Mutational analysis of a minibinder against endoribonuclease YbeY

Target, endoribonuclease YbeY from a Dehalococcoidia bacterium (possibly a single domain): MPGYTVGIRFETEPGLLDADGLASLVETVLEAEEAPDGSVVGILFTDDEGIRAYNQQYRGIDAATDVLSFEMGNDEAFAGDDANELGDIVVSLESALRQAQAHSWTLQQEVAHLVVHATLHLCGHDHEESPEAEGAMRAREERYLGPLANVHS

Starting minibinder, 79 residues: SEERREIAEKLKEVLKEFDEVIEKGIEDEEKKRELGQKAVEYLPGFNLVARQRAIANLKSLEMVKKVRNFIERVIKRLQ

Backbone model:
């Protein structure tokens, strides 16, 4: 079994999140997407103010969002190196909670959906380029989330 | 702001150490690791696990050069 590393950090209260469950889910995605052995994914949980700061600092966009992914290969500083670090995911738990309520999901279900989505981006999938890419991405999400992806959609 | 200026000055000091390593072609693994850890210490809001690991464990002079350029970009955005 590939030795993946999923590092989870909180800048806000974690609530009832099962961090170990989220790490296991990401490892499942990495294995199925055939990520290189020893790949490292970071997940940072923050609030709307925090994710806005990261969005501004790293992308030049002064706006909050629900999730950001920072693929290591898209940054000149880290591209083309023999690095194990695949990238980082940042999630606003504030936004995730609002979206969970709108979806009639638990926070854990919403965060799982966001994290799988962002992990697929780190694996090189991009849904914004075409309707075909979006469909393929959603199909992958359904594969990993199963009932979670469609319980209240 | 005054806080952003102070952080930028600290990062400029770190940048000088990166330039010394590059200029002298220093290959000492412990020196490169110390340099990476110092960079992580001063980068603002840098709580991204994968990026911290990459910078803290600089494996090659090529990566030292790339991270040096990243730090320079951060300094410019702080000003």
């Amino acid at each position: 079994m590939p030795g993946y590393t999923v590092g989870i950090r909180f800048e806000t209260e974690p609530g009832l999140l099962d961090a170990d469950g989220l790490a296991s889910l990401v490892e499942t995605v990495l294995e199925a997407e055939e990520a290189p052995d020893g790949s490292v994914v970071g997940i940072l949980f923050t609030d709307d103010e925090g994710i806005r700061a990261y969005n501004q600092q790293y992308r030049g966009i002064d706006a909050a969002t629900d999730v950001l992914s920072f693929e290591m290969g898209n940054d000149e500083a880290f591209a083309g190196d023999d690095a194990n670090e695949l990238g980082d995911i940042v999630v606003s738990l504030e936004s995730a909670l609002r979206q969970a309520q709108a979806h009639s999901w638990t926070l854990q279900q919403e965060v799982a959906h966001l994290v799988v989505h962002a992990t697929l981006h780190l694996c090189g999938h991009d849904h914004e380029e075409s309707p075909e890419a979006e469909g393929a991405m959603r199909a992958r999400e359904e594969r990993y989330l199963g009932p979670l992806a469609n319980v209240h959609s | 702001s005054e806080e952003r200026r102070e952080i930028a000055e600290k990062l400029k000091e770190v940048l000088k150490e990166f330039d010394e390593v590059i200029e002298k072609g220093i290959e000492d693994e412990e020196k490169k690791r110390e340099l990476g850890q110092k960079a992580v210490e001063y980068l603002p809001g840098f709580n991204l696990v994968a990026r911290q690991r990459a910078i803290a464990n600089l494996k090659s002079l090529e990566m030292v050069k790339k991270v040096r350029n990243f730090i320079e970009r951060v300094i410019k955005r702080l000003q």

The site combined a strand surface (R9, L44, F70, D88), a helix (Y54, Q57, Y58) and a loop (M72, D75, A77, F78, E85) of the target. The binder met it with a loop spanning P44 to V49 and with helices 3 and 4. All structures and binding effects described here were computed, and none was measured. Each round mutated the best design so far, termed the parent sequence.

Round 1. For L48R/R77P, the model predicted impaired binding. Binder loop residue L48 had rested against target L44, Y54, Y58, F70 and D88, while R77 in helix 4 grazed target Q57 and Y58. The variant had no reliable pose. A charge in a largely hydrophobic patch or a proline in a helix could each have been responsible, and both were discarded.

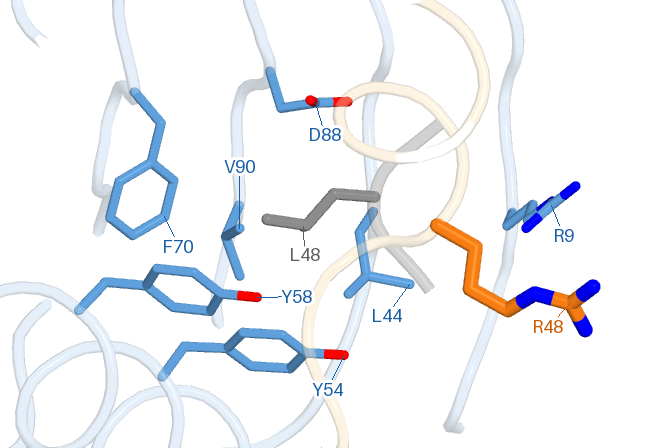
L48R overlaid on the parent pose near target L44, Y54, Y58 and F70, with the old side chain gray, the new one orange and target residues blue. The close-ups each come from a single predicted structure, whose polar contacts are dashed; some don't hold up in repeat predictions, and the text doesn't count them.

Round 2. After R77F, modelled binding moved neither clearly up nor down. The phenylalanine lay against target A53 and Q56, but other contacts disappeared, including the hydrogen bond from binder N47 to target R9. Gains and losses may have cancelled, and the parent sequence was retained.

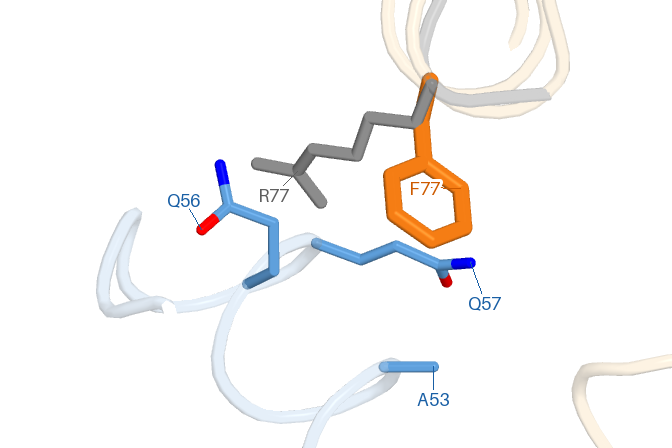
R77F beside target A53, Q56 and Q57.

Round 3. Q52Y, compared with the parent sequence, produced looser predicted binding. Q52 in binder helix 3 had hydrogen-bonded to target R9. The variant could not be placed with confidence, possibly because the rigid ring fitted poorly where a flexible chain had been. Glutamine was kept.

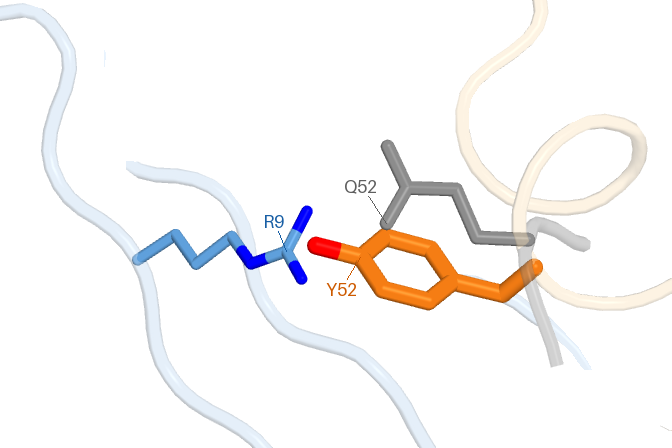
Q52Y overlaid on the parent pose near target R9.

Round 4. After L48A/R51L, the computed affinity was lower. Alanine removed most of the L48 side chain, while leucine replaced a helix 3 arginine that had lain against target M72 and F78 and formed a salt bridge with D75. No dependable pose emerged, and either loss may have mattered. Neither mutation was kept.

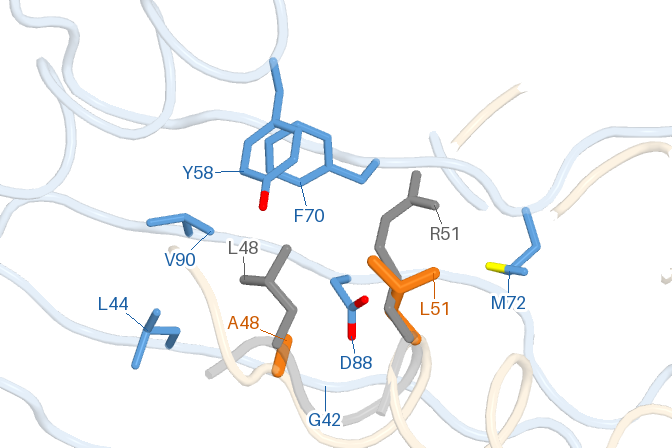
L48A/R51L with target L44, Y58, F70, M72 and D88.

Round 5. Model output for M63K/R77N indicated improved binding. Both positions lay in binder helix 4. K63, like the methionine, only brushed the target loop, whereas N77 replaced the arginine's glancing contacts with hydrogen bonds to the backbone of target Q56 and Q57. The short amide plausibly suited that exposed backbone, although its effect was not isolated. The pair entered the parent sequence.

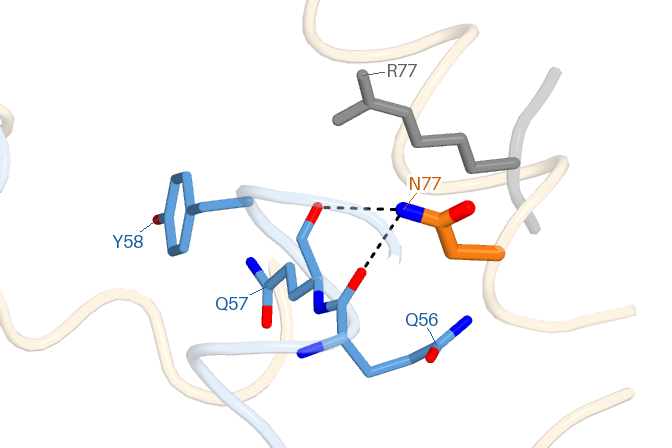
R77N beside target Q56, Q57 and Y58.

Round 6. Per the model, binding after A50Q/F70Y moved downward. Binder A50 had sat against target E85 and G87, its backbone bonded to D88, and binder F70 in helix 4 had contacted target Y58, A77 and F78. Larger, more polar side chains may have crowded these positions, but the pose was too uncertain to tell. The pair was dropped.

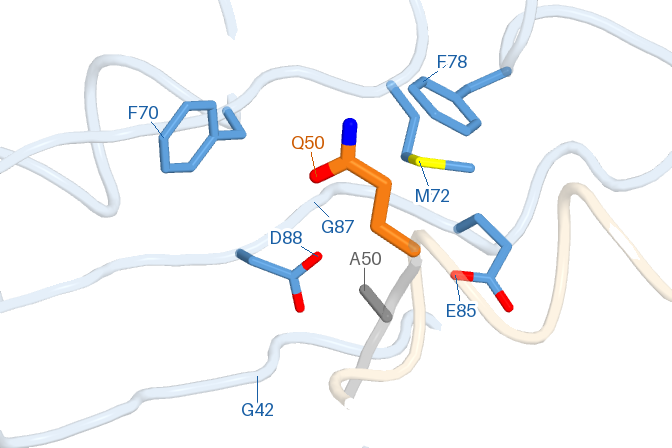
A50Q among target M72, F78, E85, G87 and D88.

Round 7. L48I produced looser predicted binding than the parent sequence. The leucine had contacted target L44, Y54, Y58 and D88, and its isomer yielded no trustworthy pose. Since isoleucine is similarly hydrophobic but branches nearer the backbone, shape appeared to matter here. Leucine stayed.

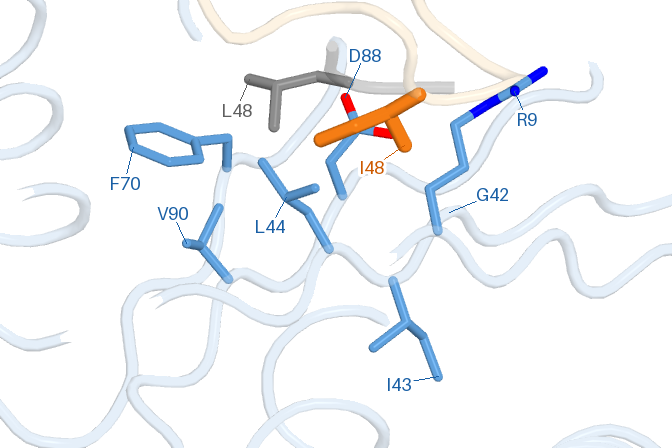
L48I with target R9, L44, F70 and D88.

Round 8. After R4Q/N47G/V49N, the predicted affinity was higher. Position 4 in binder helix 1, previously without a stable contact, gained a hydrogen bond to target Q56. G47 bonded through its backbone to target R9 and Y54, replacing the asparagine's contacts with R9 and L44. N49 hydrogen-bonded to target R9, whereas valine had touched G7 and R9 and made a backbone bond to D88. Glycine may have let the loop resettle, as binder L48 also left target L44, but no single mutation could be credited. All were carried forward.

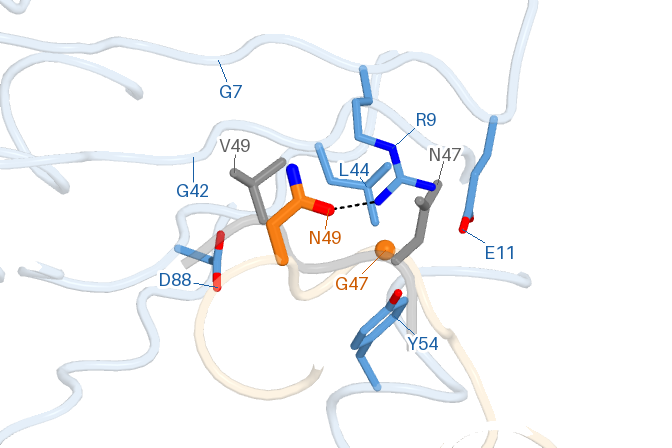
N47G/V49N near target G7, R9, L44, Y54 and D88.

Round 9. For K66R/R73K/N77K, all in helix 4, the model returned impaired binding. R66 added hydrogen bonds to the backbone of target E76 and A79, and K73 preserved the salt bridge to target D75. K77 lay along target Y58, R59 and G60 but lacked the asparagine's bond to the Q57 backbone, and binder L48 lost contact with target Y58. These losses may have outweighed the additions, and the set was rejected.

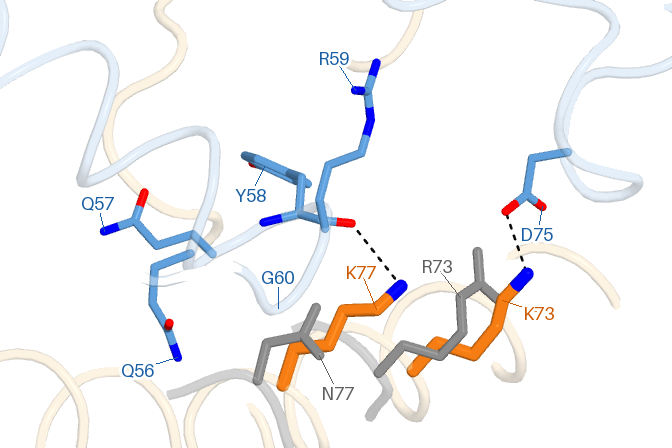
R73K/N77K with target Q56, Q57, Y58, R59, G60 and D75.

Round 10. With A50V/A54V/F70I, modelled binding moved sharply downward. In the parent sequence, A50 had contacted target M72 and E85, while binder A54 and F70 both met target F78. The variant had no credible pose. Its β-branched residues, which suit helices less well, may have crowded the alanine sites while also removing aromatic packing. None was retained.

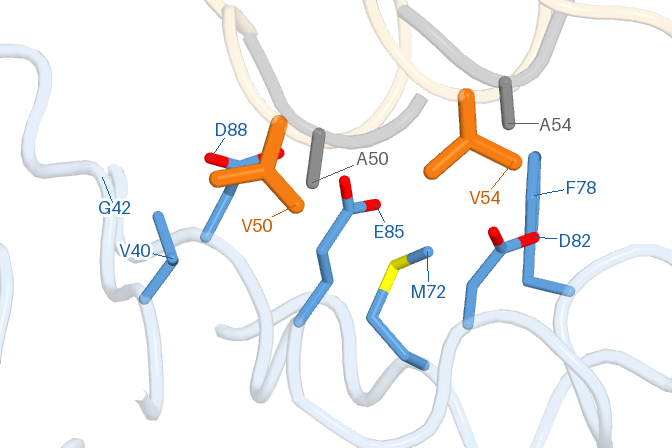
A50V/A54V near target M72, F78, E85 and D88.

Round 11. L48P/A54P produced looser computed binding. Binder residue 48 left target Y54, Y58 and F70 for G7, while P54 touched target M72 and D81 as well as F78. Despite some gains elsewhere, binder A50 lost its packing and its backbone bond to target D88, suggesting that the prolines distorted the loop and the start of helix 3. The parent sequence stood.

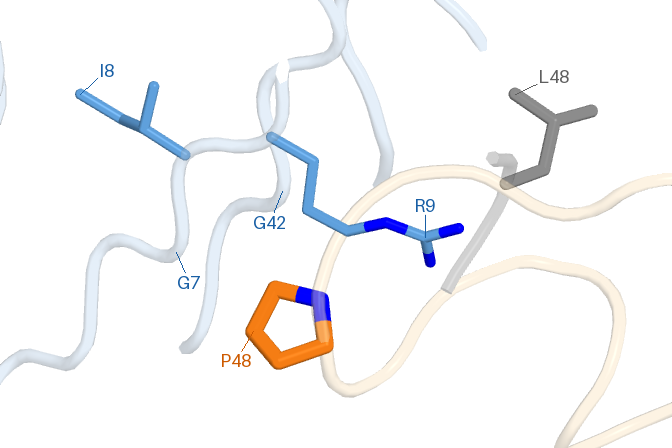
L48P beside target G7, I8, R9 and G42.

Round 12. After P44K, the expected affinity was higher. The loop proline had touched target Q57 and made a backbone bond to Y58, whereas the lysine held no persistent contact. Binder V74 newly reached target Q57, but the contacts did not clearly explain the gain. K44 was adopted.

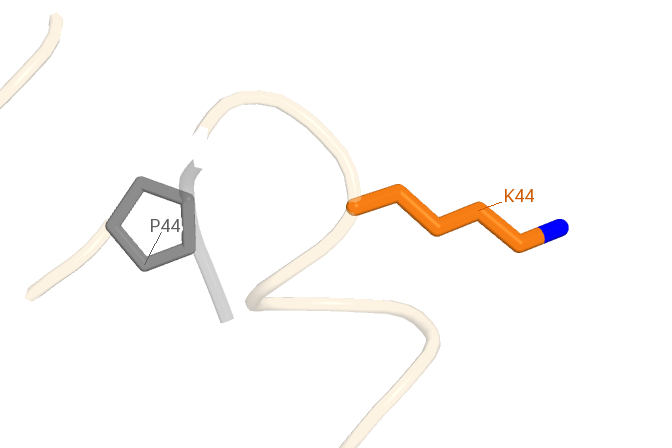
P44K, with no target residue near enough to be drawn.

Round 13. Model output for L48I, now in the updated parent sequence, showed impaired binding. Leucine had rested on target Y54, F70 and D88, while isoleucine reached only G42. This supported the shape preference inferred in round 7, and leucine was again kept.

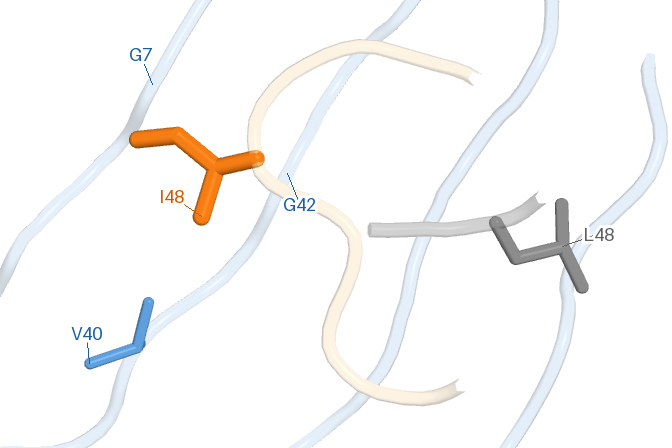
L48I near target G7, V40 and G42.

Round 14. Per the model, binding after R51K/A54I/F70I moved steeply downward. Binder R51 had lain across target F70, M72 and F78 and bonded to the E71 backbone. Every replaced residue had touched target F78, so packing around that ring may have failed, although no reliable pose was available to confirm it. The set was discarded.

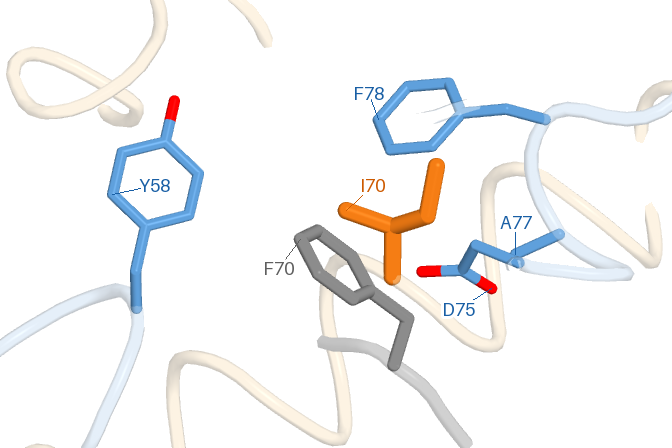
Binder F70I with target Y58, D75, A77 and F78.

Round 15. N49E produced far looser predicted binding than the parent sequence. The backbone of binder N49 had bonded to target D88, and the variant could not be positioned reliably. A negative charge was probably unwelcome near that aspartate and the adjacent hydrophobic surface. The mutation was dropped.

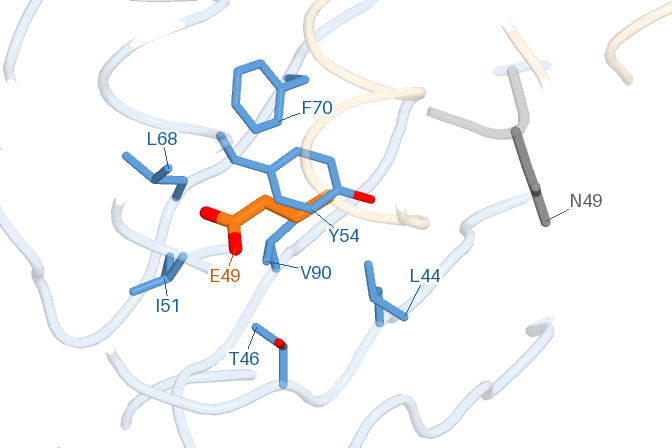
N49E overlaid on the parent pose near target L44, Y54, F70 and V90.

Round 16. After K32L/N49F, the computed affinity was higher. Position 32 in binder helix 2 had no lasting target contact before or after. F49 exchanged the backbone bond to target D88 for packing against L44, Y54, F70, D88 and V90, much of the patch first occupied by binder L48. Burial of the ring was the likelier cause, although it was not tested alone. Both mutations were kept.

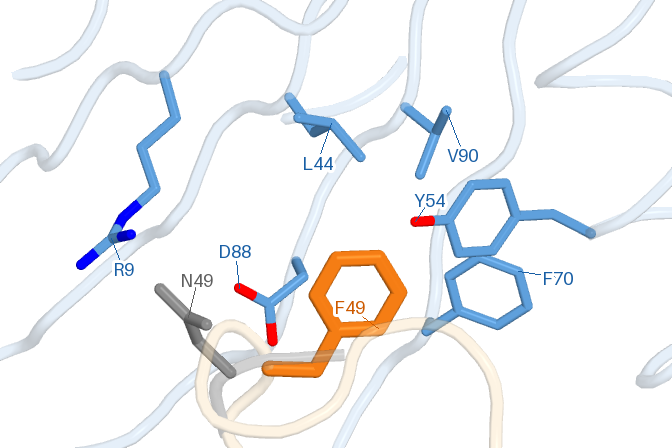
N49F among target L44, Y54, F70, D88 and V90.

Round 17. For Q52M, the model predicted improved binding. Binder Q52, by then hydrogen-bonded to target Y58, gave way to a methionine lying against the same residue. A flexible, nonpolar chain may have fitted where tyrosine had not, although round 3 used a different parent sequence. M52 was adopted.

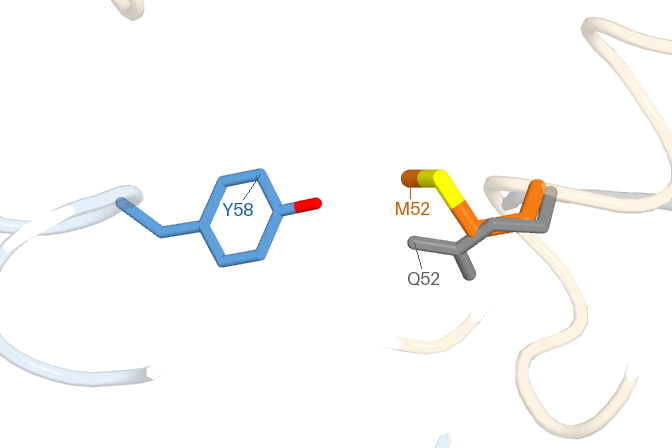
Q52M beside target Y58.

The best design, from round 17, carried R4Q/K32L/P44K/N47G/V49F/Q52M/M63K/R77N. Its interface was modelled with confidence, and its predicted binding was far better than that of the starting design.

Final sequence: SEEQREIAEKLKEVLKEFDEVIEKGIEDEEKLRELGQKAVEYLKGFGLFARMRAIANLKSLEKVKKVRNFIERVIKNLQ

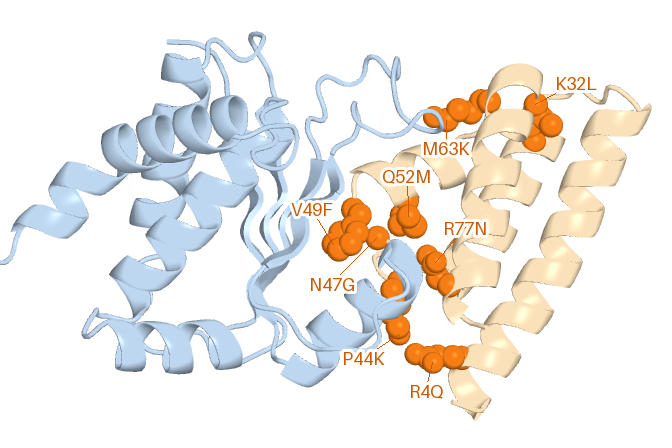
The final complex, with the target pale blue, the binder pale orange and side chains that differ from the start as orange spheres.

Overall, the predictions favored a hydrophobic center on the binder: phenylalanine at 49 against target L44, Y54, F70 and V90, leucine at 48 beside it, and methionine at 52 on target Y58. Around target M72 and F78, they favored keeping small alanines at binder 50 and 54, arginine at 51 and phenylalanine at 70, although these positions were changed only in combination. Polar binder residues lined the rim, with N77 bonded to the backbone of the target helix, and R53, K63 and R73 paired with target E85, D81 and D75, respectively. Lysine was preferred to proline at binder 44 and, in the final model, lay against target A53 and Y54. The predictions disfavored isoleucine at 48, glutamate at 49 and tyrosine at 52, as well as combinations that introduced interface prolines or enlarged the alanines at 50 and 54.